# A nanobody against the helical face of Mini-ribonuclease 3

A histidine on a helix, with tyrosines nearby, marks the site on Mini-ribonuclease 3 from Bacillota considered here. Acidic residues lie to one side of it and basic residues to the other. The binder was a 116-residue nanobody. All structures and binding effects described below were computed, not observed.

Target sequence: MKSYIIDRDDVRMLSPLVLAFVGDAVYHLFIRTYLVSRHREPVNMLHNRATDYVKAAAQSDTIHSIYQILTEEEMGIVKRGRNAKSGTVPKHADVGEYRYATGFEALLGYLFLTKRHERLLQILKASIAHKVND

Starting nanobody: EVQLVESGGGQVETGGSLRLSCQASGSTSSIDYMAWFRQRPGKEREFVATINIKSGRTTYGSSVKGRFTISRDNAKSTVYLQMNSLKPEDTAVYYCYASSLYGKSWGQGTQVTVSS

Numbering runs sequentially along each chain, without an antibody scheme. Edits always refer to the nanobody, and each mutant was built on and compared with the working design, the best found up to that point.

## The loops around target H64

Y33R/S99M/Y102N was predicted to bind far more weakly than the start. In CDR1, Y33 had hydrogen-bonded to target S60 and D61 and rested against H64 and Y100. In CDR3, S99 had hydrogen-bonded to target H64, while Y102 only grazed R82. The mutant could not be placed reliably, so its new contacts were unknown.

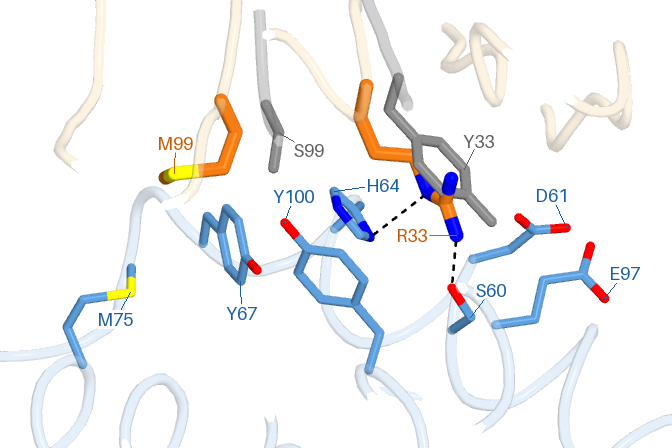
Y33R/S99M near target S60, D61, H64 and Y100, with old side chains gray, new ones orange and target residues blue. Dashes in these pictures mark polar contacts in a single prediction; the discussion ignores those that don't recur across predictions.

T50Y/T59K/S99L was also a much poorer predicted binder, with no dependable binding geometry. In CDR2, T50 had skimmed target H64 and T59 had lain against H130. All the replacements were larger, so crowding was a plausible cause, though no single edit could be blamed.

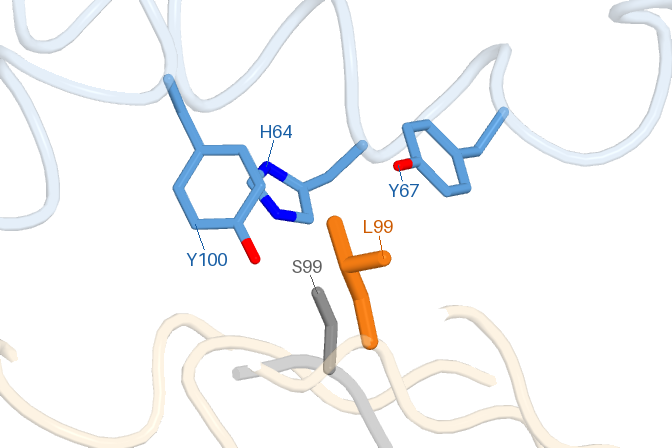
S99L beside target H64, Y67 and Y100.

Y33R/Y97G/S99N was predicted to destabilize the complex severely. Besides replacing Y33 and S99, it removed the CDR3 ring that had met target Y67. Its placement was again uncertain, but the loss of aromatic surface offered a possible explanation.

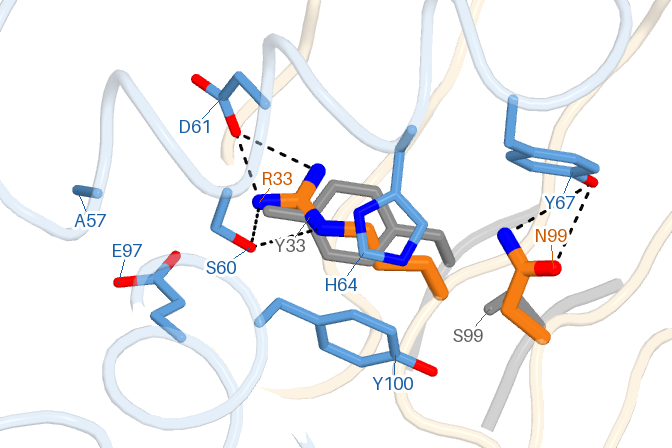
Y33R/S99N among target S60, D61, H64 and Y100.

T50V/R57E/Y102L was predicted to bind much more weakly and gave no trustworthy structure. R57 in CDR2 had formed salt bridges with target D61 and E97, which a glutamate would be expected to repel. The other edits, at positions with only faint contacts, could also have contributed. The start remained the working design.

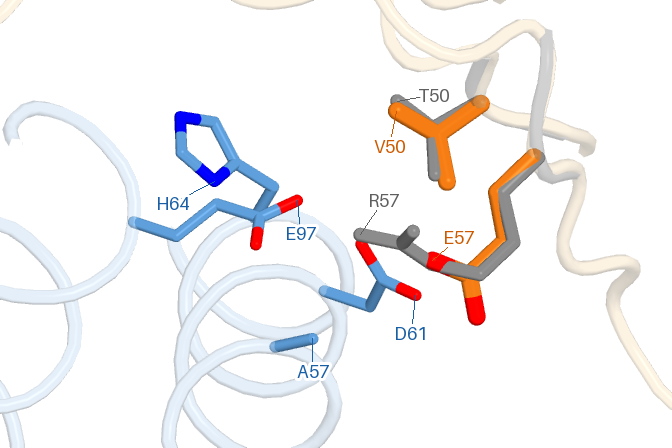
R57E/T50V laid onto the earlier design's pose, near target D61, H64 and E97.

## The margins of the site

K104I left predicted binding essentially unchanged and was not retained. The CDR3 lysine had touched target M75, and isoleucine reached Y67 as well. A hydrophobic side chain suited these neighbours, but the extra contact brought no evident benefit.

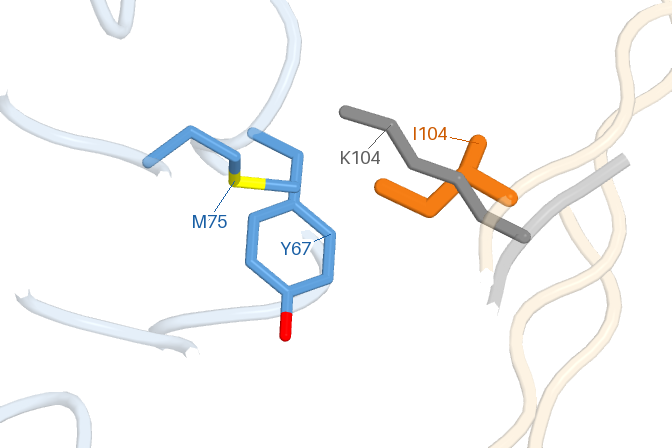
K104I beside target Y67 and M75.

K54H/T59R/G103L was a far poorer predicted binder. H54 in CDR2 lost the lysine's salt bridge to target D94. R59 left target H130 for D61, T62, K131 and V132, while position 103 in CDR3 still made no lasting contact. Elsewhere, nanobody D32 lost its hold on target Y100, and nanobody K104 approached the like-charged target K79. The arginine's new contacts apparently could not offset these changes.

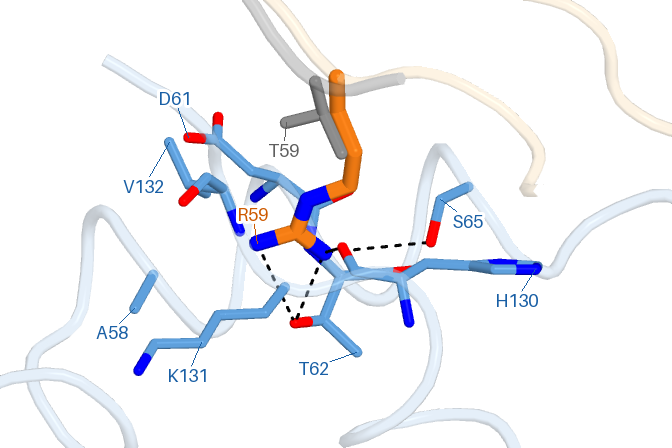
T59R among target D61, T62, H130, K131 and V132.

T50S alone was predicted to destabilize the complex greatly. Threonine had only brushed target H64, and serine made no persistent contact. The nanobody nevertheless shifted, and its Y33 lost the hydrogen bonds to target S60 and D61 while moving against S65. The threonine methyl group may therefore have helped to seat neighbouring side chains.

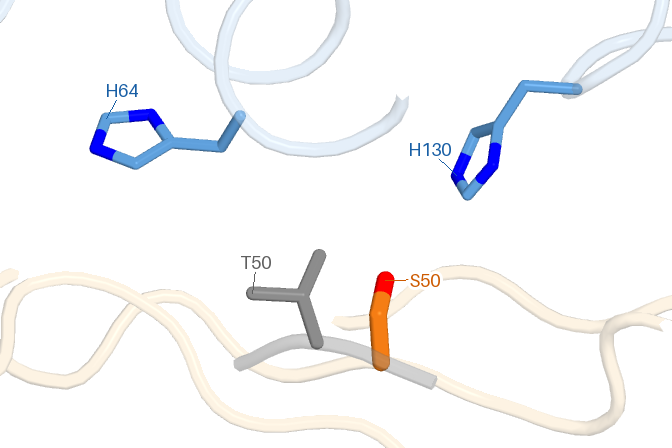
T50S near target H64 and H130.

L101P/Y102N/K104I, all in CDR3, was predicted to bind more tightly and became the working design. L101 had rested on target R99 and Y100, with backbone hydrogen bonds to R82 and Y100, whereas proline lay against R82. The N102 backbone bonded to target K79, I104 covered Y67 and M75, and nanobody framework residue W106 reached Q68. Proline may have stiffened the loop in a useful shape, although its effect was not isolated.

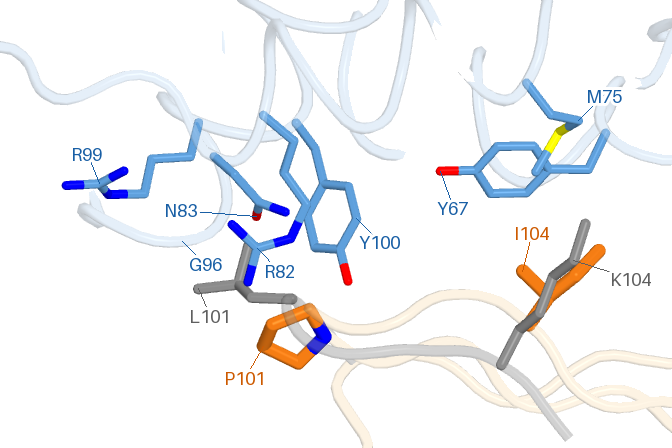
L101P/K104I with target Y67, M75, R82, R99 and Y100.

## The target tyrosines and the basic edge

D32N in CDR1 was predicted to bind far more weakly. Asparagine preserved both the hydrogen bond and the close contact with target Y100. However, nanobody P101 exchanged its side-chain contact with target R82 for a backbone hydrogen bond, and N102 lost its bond to K79. With shape nearly conserved, the likely cause was the loss of negative charge near target R82.

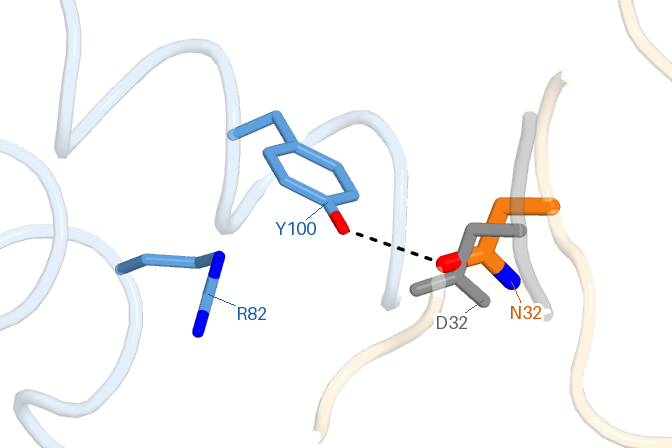
D32N beside target R82 and Y100.

Y97Q/S99V/N102V was about as good a predicted binder as the working design and was set aside. Y97 had contacted target H64 and Y67 and bonded to the H64 backbone, but glutamine scarcely reached either. V99 replaced serine's hydrogen bond with nonpolar contacts to target H64, Y67 and Y100. V102 lost K79, and nanobody W106 left Q68. Gains and losses may have cancelled, and position 99 evidently could accept a compact hydrophobic residue.

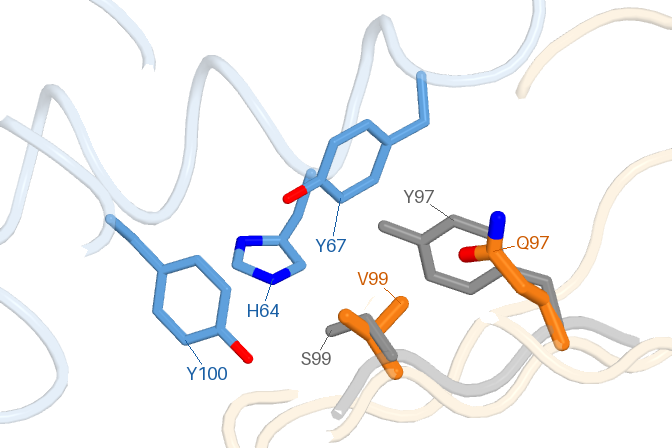
S99V/Y97Q among target H64, Y67 and Y100.

The reversion N102Y had no appreciable predicted effect, so N102 stayed. Tyrosine lost the backbone hydrogen bond to target K79 and only grazed that residue. The bond thus seemed dispensable, suggesting that the earlier CDR3 gain owed more to P101, perhaps together with I104.

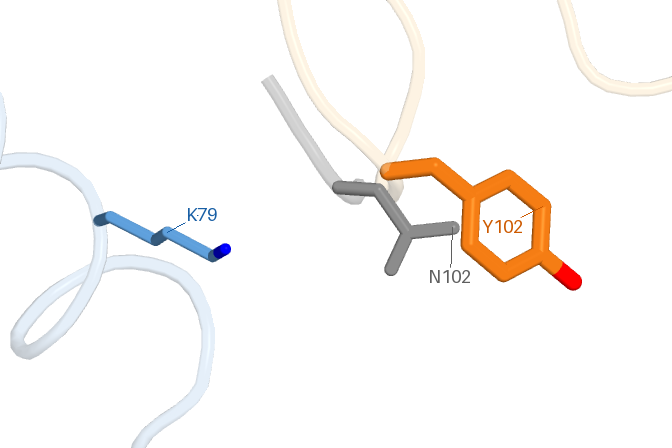
N102Y next to target K79.

Y97H was predicted to stabilize the complex and was carried forward. Histidine kept the contact with target Y67 but gave up those with H64, including the backbone hydrogen bond. Nanobody S99 gained a hydrogen bond to target Y100. A ring lacking the projecting hydroxyl may have let CDR3 settle more favorably.

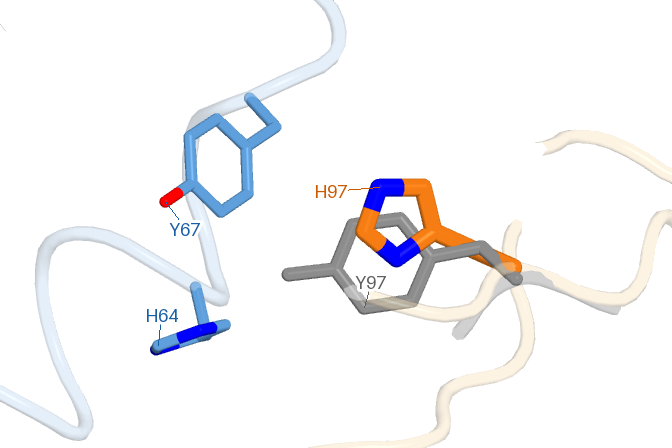
Y97H beside target H64 and Y67.

## The acidic patch and the adjoining aromatic surface

S55R in CDR2 was predicted to bind about as tightly as the working design and was not adopted. Serine had barely reached target E97, while arginine lay against D94 and formed a salt bridge with it. On this target loop, the costs of desolvating and ordering a long side chain may have offset the attraction.

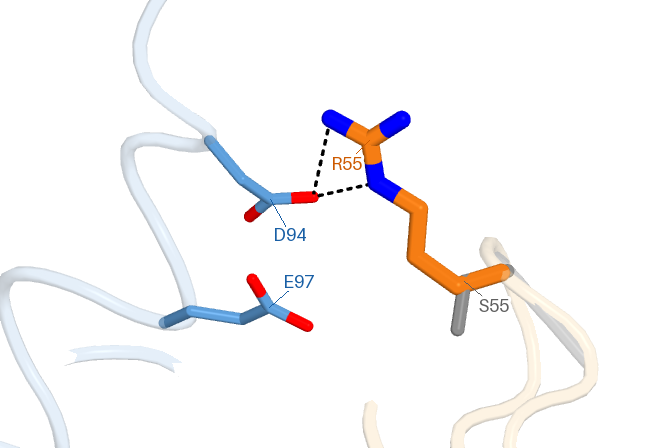
S55R near target D94 and E97.

K54R/R57P/I104Q was a much poorer predicted binder. Neither R54 nor P57 maintained contact with the target, so the salt bridges to D94, D61 and E97 disappeared. Q104 kept target Y67 but lost M75. Nanobody Y33 also loosened from target S60 and D61, and framework K65 lost its salt bridge to target D134. Disengagement of CDR2 from the acidic patch was a plausible explanation.

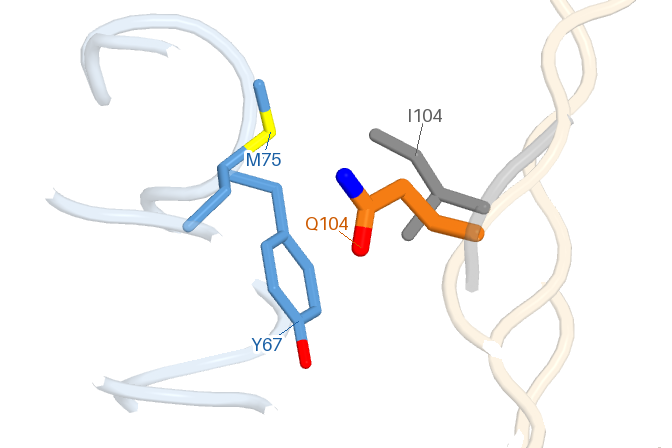
I104Q beside target Y67 and M75.

Y33F/S55G/H97F was predicted to bind more tightly and became the new working design. F33 surrendered the hydrogen bonds to target S60 and D61 and lay against H64, G96, E97 and Y100. F97 contacted target H64 as well as Y67, while G55 only skimmed D94. Nanobody K54 lost its salt bridge to target D94, but N52 hydrogen-bonded there instead. Nanobody R57 also bonded to the backbone of target A57, and the R45 backbone to target Q68. The phenyl rings may have fitted better around the histidine, although the edits were not separated.

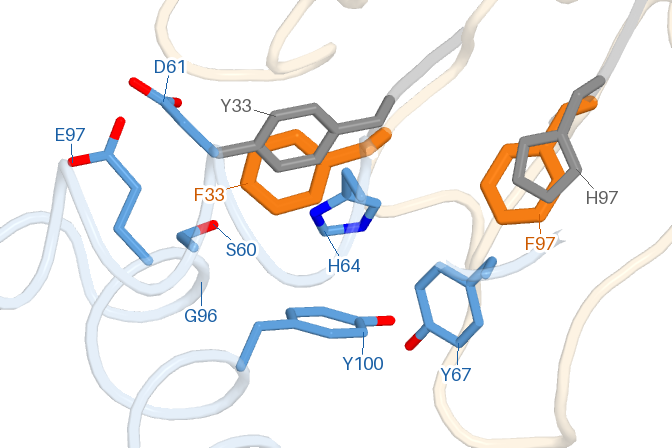
Y33F/H97F among target H64, Y67, G96, E97 and Y100.

G55R/S99R/S100T was predicted to destabilize the complex strongly, leaving no credible placement. Nanobody S99 had hydrogen-bonded to target H64 and Y100, and the adjacent S100 backbone to Y100. Since arginine had been tolerated at position 55 in an earlier background, suspicion fell on CDR3, particularly on the bulk of R99.

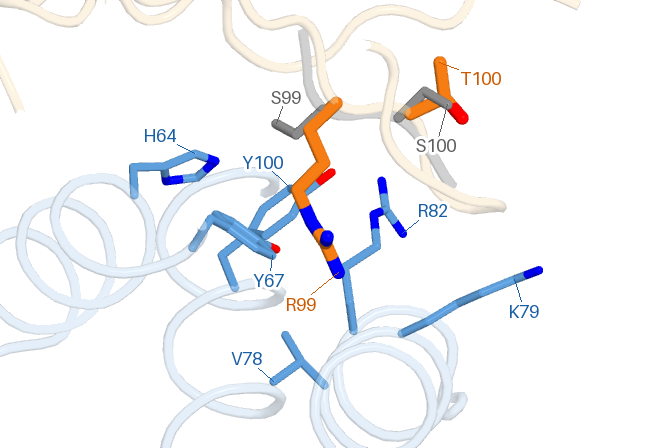
S99R/S100T laid onto the earlier design's pose, near target H64, Y67, R82 and Y100.

F33I/N52Y/G55S was predicted to bind more weakly and was discarded. I33 retained only target H64 among the phenylalanine's partners. Y52 traded the bond to target D94 for bonds to S60 and D61 and contact with E97, while S55 stayed clear. Nanobody R57, T59 and K65 lost polar links to target A57, D61 and D134, respectively. The new tyrosine apparently did not compensate for these losses and the reduced coverage at position 33.

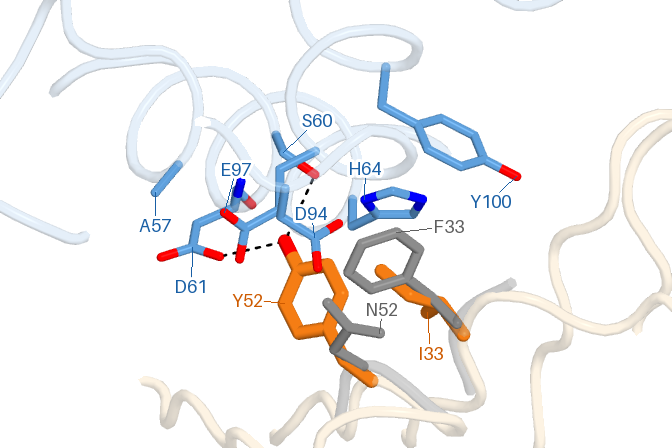
N52Y/F33I among target S60, D61, H64, D94, E97 and Y100.

## The resulting complex

The best design overall carried Y33F/S55G/Y97F/L101P/Y102N/K104I. It was a far better predicted binder than the start, and its interface was modelled with confidence.

Final nanobody: EVQLVESGGGQVETGGSLRLSCQASGSTSSIDFMAWFRQRPGKEREFVATINIKGGRTTYGSSVKGRFTISRDNAKSTVYLQMNSLKPEDTAVYYCFASSPNGISWGQGTQVTVSS

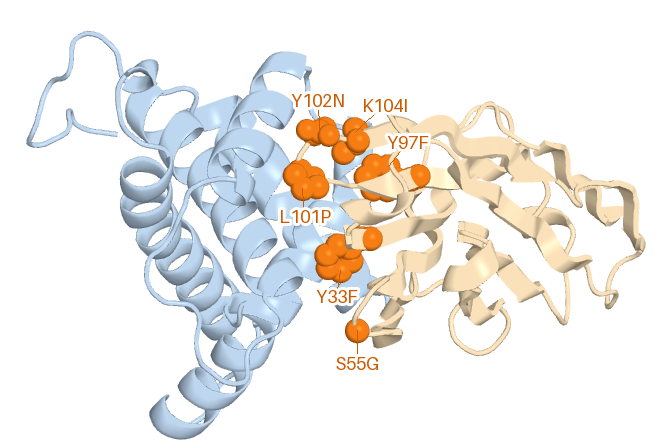
The final complex, with the target pale blue, the nanobody pale orange and side chains that differ from the start as orange spheres.

## What the target wants from a binder

The predictions favored aromatic cover around target H64, Y67 and Y100, supplied by nanobody F33 and F97, with a compact residue at 99. They also favored complementary charge on either side: nanobody D32 formed a salt bridge with target R82 in the final model, and R57 paired with target D61 and E97. Threonine was preferred at 50 despite its slight contact, and P101 against target R82 accompanied a predicted gain. Nanobody framework residues F37, R45 and W106 added contact with target Q68, and F47 with target S65.

The clearest edits to avoid were neutralizing D32 and trimming T50 to serine, each costly on its own. Replacing R57 or putting a residue larger than valine at 99 also appeared unfavorable, though only in combined edits. Positions 55, 102 and 104 were more permissive, and an added contact there was not enough by itself to improve predicted binding.